Mutating a minibinder against a rhodanese-like protein

The target is a rhodanese-like domain-containing protein from Periweissella beninensis, and the sequence used may be one domain of it. Its site combines loop residues, including Lys41, Gln46, Asp79 and Trp80, with helix residues, including Arg59, Ser60, Leu85, Lys89 and Asp109.

Target sequence: MNMQKKYPSARKNINNNLTPQAIAQSIVSKNSPYFLIDIRKIPDEQHVKYIKSAHSIPRSELRALLPQFDKQKIYIICDWCAGSLASRKAIVTLLDAGLDAHELPGGVDVWYQMNLPTDS

Starting binder, 68 residues: VKIKDLTLDELIKVADSAGYSPEQEMERYERYSDSEGYTPEQLAYKALYDIIKYTEPDDDDIRAGLAA

All structures and outcomes here are computed predictions, and none has been checked by experiment. Each mutant is made from and compared with the incumbent, the best design so far.

What does E56R, a charge reversal in a binder loop, do?

Result: The mutant is predicted to bind more weakly. Glu56 forms a salt bridge with target Arg59, and its backbone hydrogen-bonds to target Lys89. Arginine probably meets repulsion there, though the mutant cannot be placed reliably.

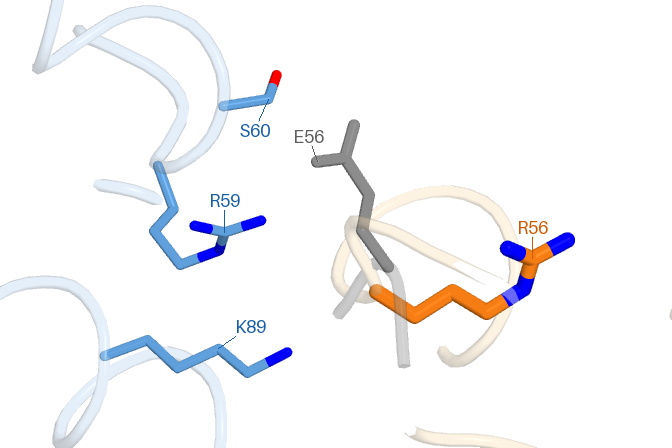
E56R beside target Arg59, Ser60 and Lys89, with the old side chain gray, the new one orange and target residues blue. Only one of the repeated predictions is pictured each time, with dashes for its possible hydrogen bonds; only those that persist from model to model count as bonds in the text.

What happens when G19S gives a loop glycine a side chain?

Result: It scores far below the incumbent. Gly19 only grazes target Cys81, Gly83 and Ser84. The mutant's position is uncertain, but serine may crowd this spot or disturb a turn that needs glycine's flexibility.

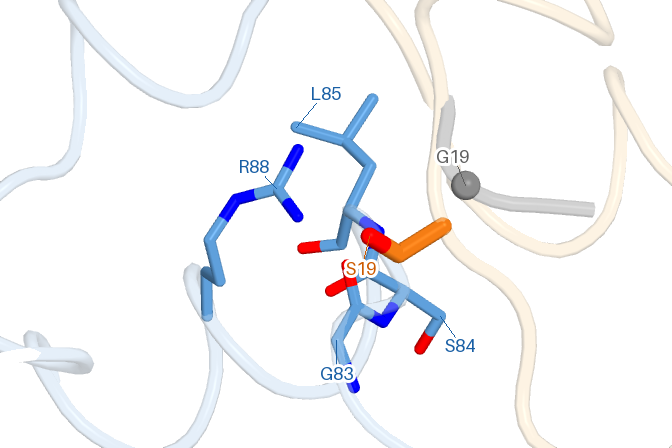
G19S laid onto the earlier pose, near target Gly83, Ser84 and Leu85.

How does Y20V, in the same loop, fare?

Result: Predicted binding weakens. Tyr20 hydrogen-bonds to target Asp79 and rests against Asp79, Cys81 and Ser84. No dependable pose emerges with valine, which has no hydroxyl and probably too little reach.

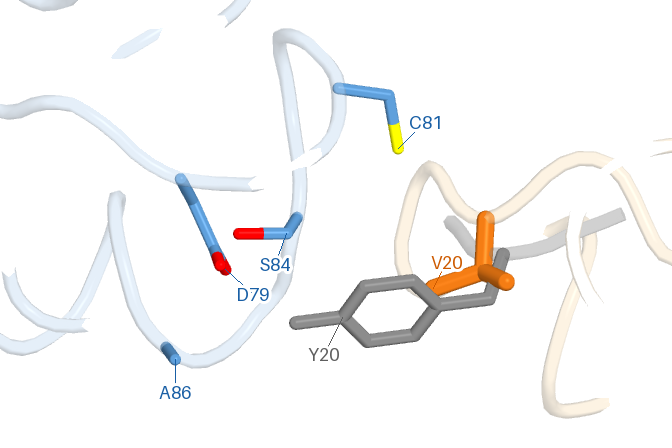
Y20V near target Asp79, Cys81 and Ser84.

What about Y29S+D61M, in the binder's second and fourth helices?

Result: The pair scores far below the incumbent, with no trustworthy pose. Tyr29 merely brushes target Gln46, whereas Asp61 lies against target Met3 and Leu85 and forms salt bridges with Lys6 and Lys89. Losing that charge is a plausible cause, but neither mutation is tested alone.

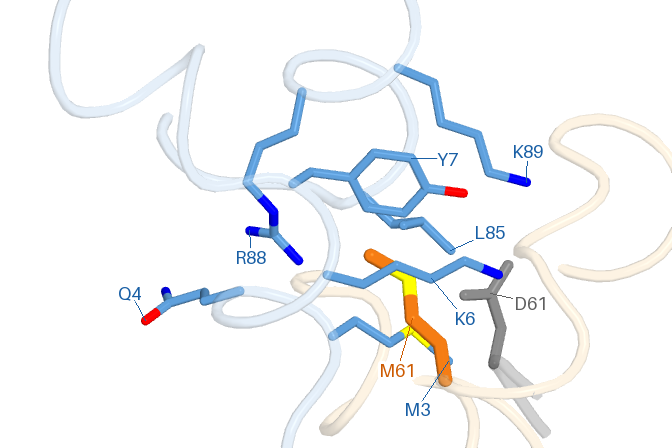
D61M laid onto the earlier pose, near target Met3, Lys6, Leu85 and Lys89.

Does removing a hydroxyl with Y29F matter?

Result: The mutant scores about level with the incumbent, which stays. The faint contact with target Gln46 disappears, suggesting that it contributes little.

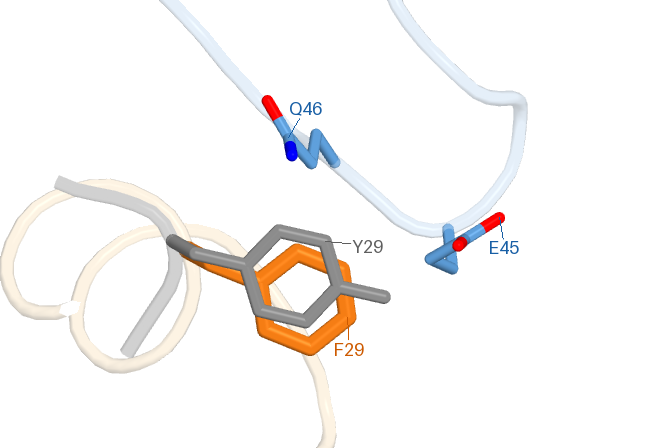
Y29F near target Glu45 and Gln46.

What comes of replacing two tyrosines with Y20D+Y29I?

Result: Weaker binding is predicted, and the pose is unresolved. Asp20 would put a negative charge where tyrosine hydrogen-bonds to target Asp79. That seems unfavorable, although Ile29 may also contribute.

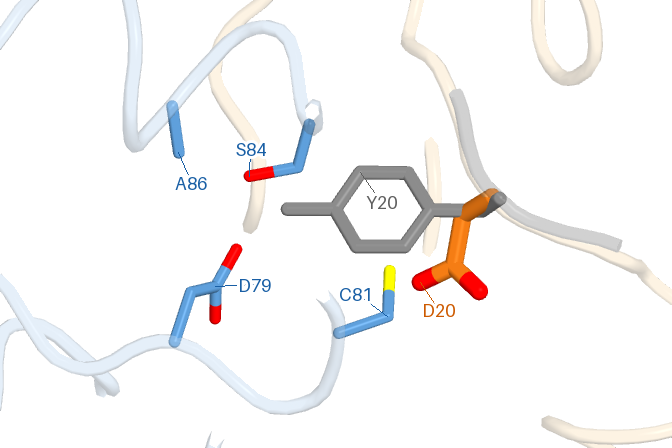
Y20D laid onto the earlier pose, near target Asp79, Cys81 and Ser84.

How does R28I affect the second helix's contribution?

Result: This mutant scores below the incumbent. Arg28 lies against target Trp80 and forms a salt bridge with Asp109. The new contacts are uncertain, but isoleucine offers that aspartate no polar partner.

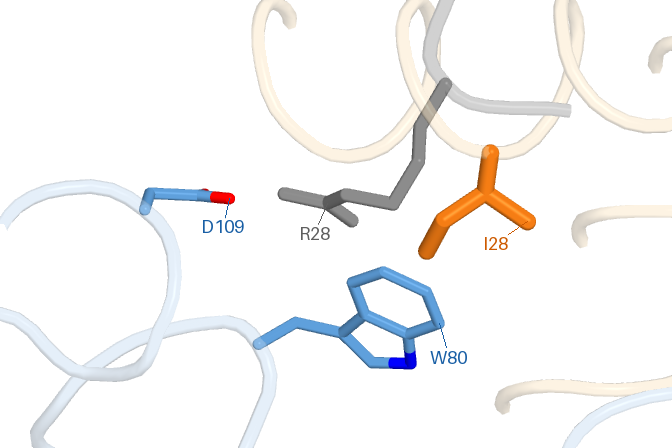
R28I near target Trp80 and Asp109.

And R28Q, a polar residue at the same position?

Result: It too is predicted to bind more weakly, without a settled pose. Glutamine can hydrogen-bond, so polarity alone seems insufficient beside target Trp80 and Asp109.

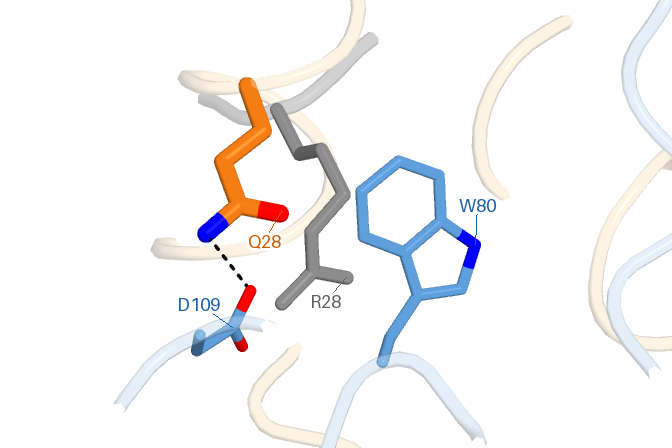
R28Q near target Trp80 and Asp109.

What does V14I+D61N do in the first and fourth helices?

Result: Predicted binding is much weaker, and the binder's placement is unclear. Val14 has no persistent target contact, while Asn61 lacks the charge that pairs with target Lys6 and Lys89. Both mutants that neutralize Asp61 fall sharply, which suggests the charge matters, though each carries another mutation.

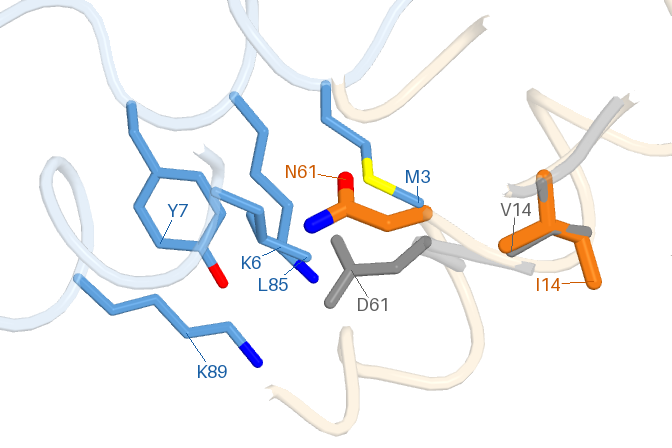
V14I+D61N laid onto the earlier pose, with target Lys6, Leu85 and Lys89.

What follows when E56Q makes the loop glutamate neutral?

Result: The mutant is predicted to bind more tightly and becomes the incumbent. In place of the salt bridge, Gln56 hydrogen-bonds to target Arg59 through its backbone, and also to target Ser60. The pose shifts: target Lys89 loses its bonds to the binder backbone at 55 and 56 but gains a salt bridge with binder Asp58. A neutral amide may suit this arrangement better than either charge.

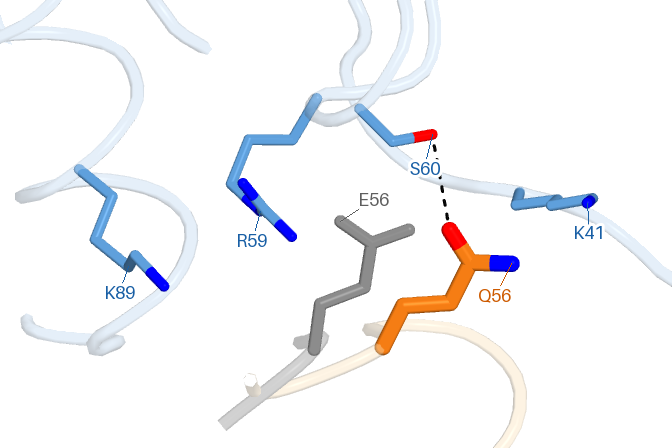
E56Q near target Lys41, Arg59, Ser60 and Lys89.

How do two new rings, A18F+R28H, fare in the first and second helices?

Result: The pair scores above the incumbent, and both are carried forward. Phe18 keeps the backbone hydrogen bond with target Leu85 and lays a larger hydrophobic group against it. His28 contacts target Trp80 and hydrogen-bonds to Asp109, perhaps because, like arginine, it offers a broad, flat donor group. Binder Tyr32 gains a backbone hydrogen bond with target His47, while binder Ser33 loses its bond to target Gln46. Neither mutation can be credited alone.

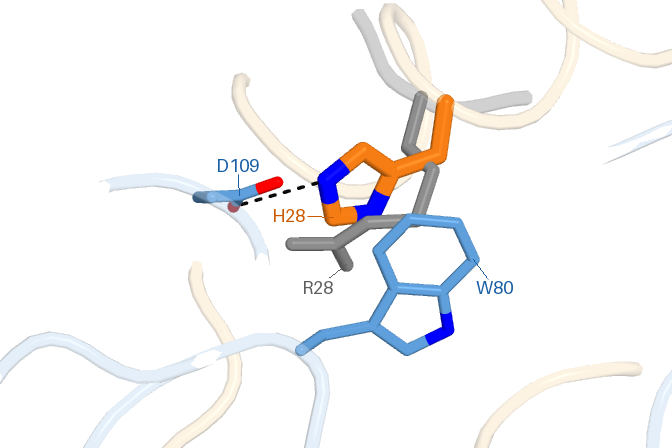
R28H near target Trp80 and Asp109.

What if Y32D puts an acid in the second helix?

Result: Predicted binding is essentially unchanged, and the incumbent stays. Tyr32 nestles against target Gln46, His47, Val48 and Trp80. The mutant docks differently, with Asp32 touching target Leu85 and pairing with Lys89, so the tie does not show that the ring is dispensable in the incumbent's pose.

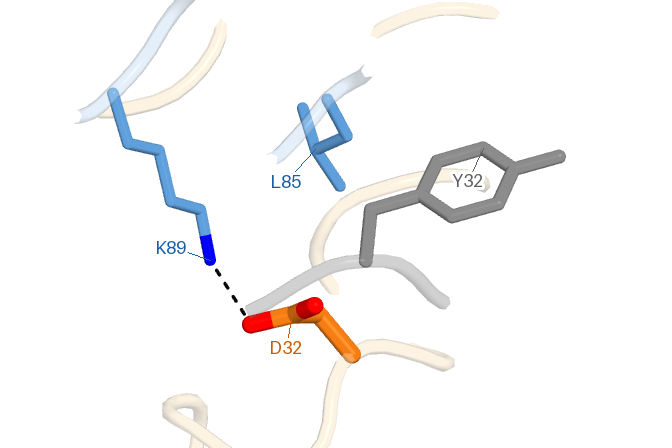
Y32D near target Leu85 and Lys89, with the old binder laid onto the new pose.

What do the loop mutations S33Y+D58E do together?

Result: They score far below the incumbent. In a different pose, position 33 moves from target Gln46 to Lys89, and the salt bridge from position 58 switches from target Lys89 to Lys12. The rearrangement may be the cost, but either mutation could drive it.

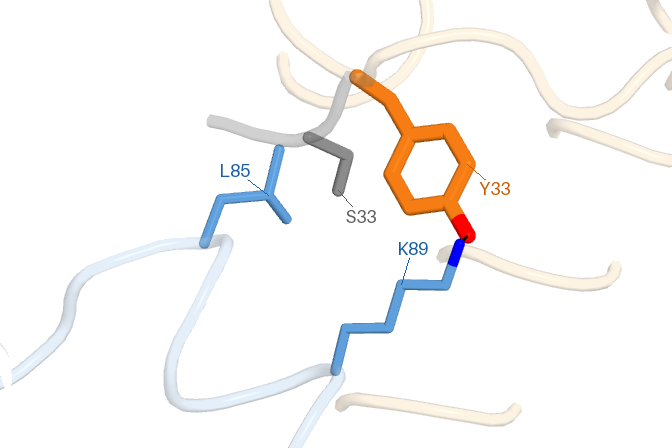
S33Y near target Leu85 and Lys89, with the old binder laid onto the new pose.

Does T55S, removing a methyl group in the third helix, change anything?

Result: Tighter binding is predicted, making this the incumbent. Thr55's backbone hydrogen bond to target Arg59 gives way to glancing contacts with Arg59 and Ala86. Neighboring Gln56, however, gains contact with target Lys41 and a hydrogen bond to the backbone of Ser60. The smaller residue may let the loop settle closer.

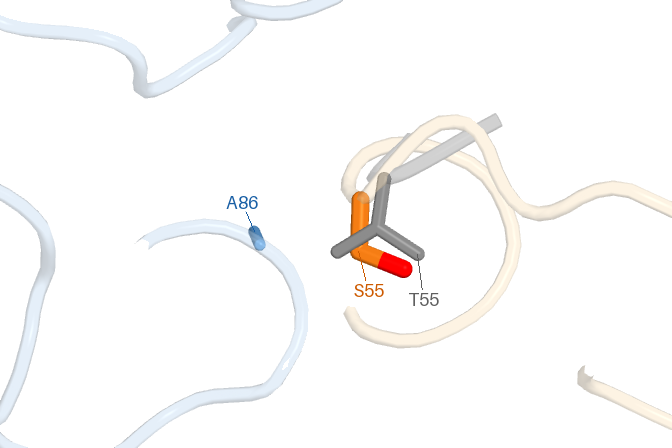
T55S near target Ala86.

How does S33Y behave alone?

Result: It scores below the incumbent. Ser33 only skims target Glu45 and Gln46, while Tyr33 leans on Gln46 and hydrogen-bonds to it. Binder Ile51 also reaches target Trp80, but His28 loses its Trp80 contact and Asp109 hydrogen bond, and binder Glu25 approaches the like-charged Asp109. These costs appear to outweigh the gains.

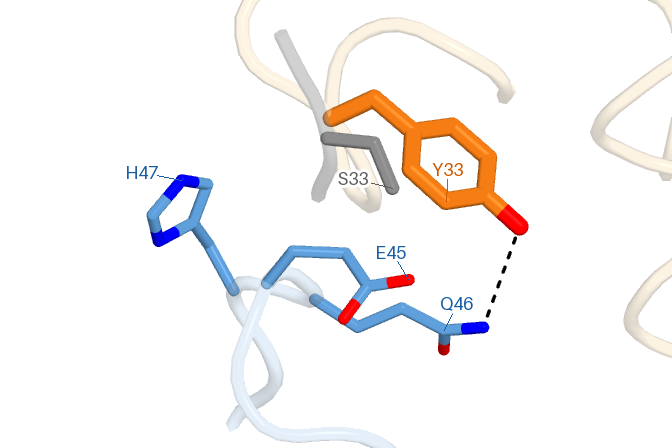
S33Y near target Glu45, Gln46 and His47.

What does P22V+Y32D do in the second helix?

Result: The mutant is predicted to bind more weakly. Position 22 has no lasting target contact before or after. The pose changes again, exchanging Tyr32's contacts for those of Asp32 with target Leu85 and Lys89. The contacts do not explain why this loses when Y32D earlier ties.

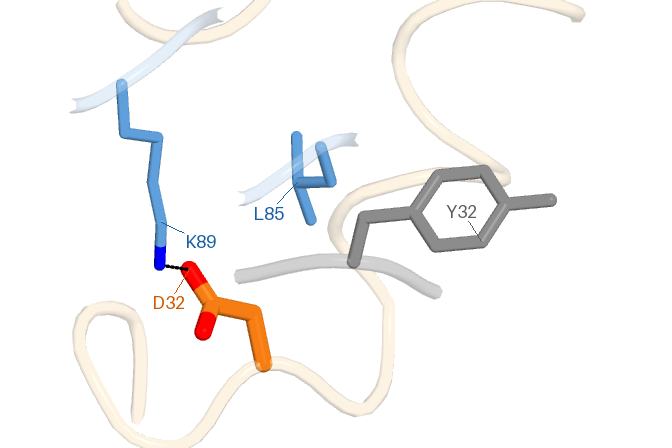
Y32D near target Leu85 and Lys89, with the old binder laid onto the new pose.

The best design overall carries A18F+R28H+T55S+E56Q. It scores far above the start and has a confidently predicted interface.

Final sequence: VKIKDLTLDELIKVADSFGYSPEQEMEHYERYSDSEGYTPEQLAYKALYDIIKYSQPDDDDIRAGLAA

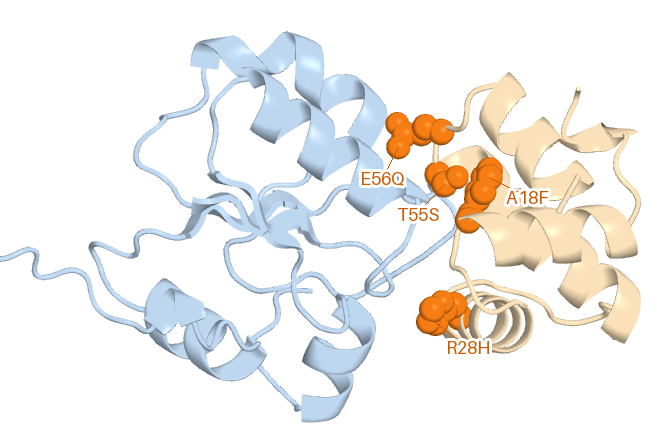
The final complex, with the target pale blue, the binder pale orange and the side chains of A18F+R28H+T55S+E56Q as orange spheres.

What does this target want from a binder? The predictions favor glycine at binder position 19 and tyrosine at 20, facing target Asp79, Cys81 and Ser84. They favor, as a pair, phenylalanine at 18 against target Leu85 and histidine at 28 against Trp80 and Asp109. In this pose, tyrosine at 32 covers target Gln46 to Val48. A neutral amide at 56, beside a small serine at 55, suits target Arg59 and Ser60, while aspartates at 58 and 61 pair with Lys89.

The predictions disfavor serine at 19, valine at 20, isoleucine or glutamine at 28, tyrosine at 33 and arginine at 56, and, less certainly, an acid at 20 or a neutral residue at 61. A new contact can cost more than it adds when it unsettles the rest of the modelled interface.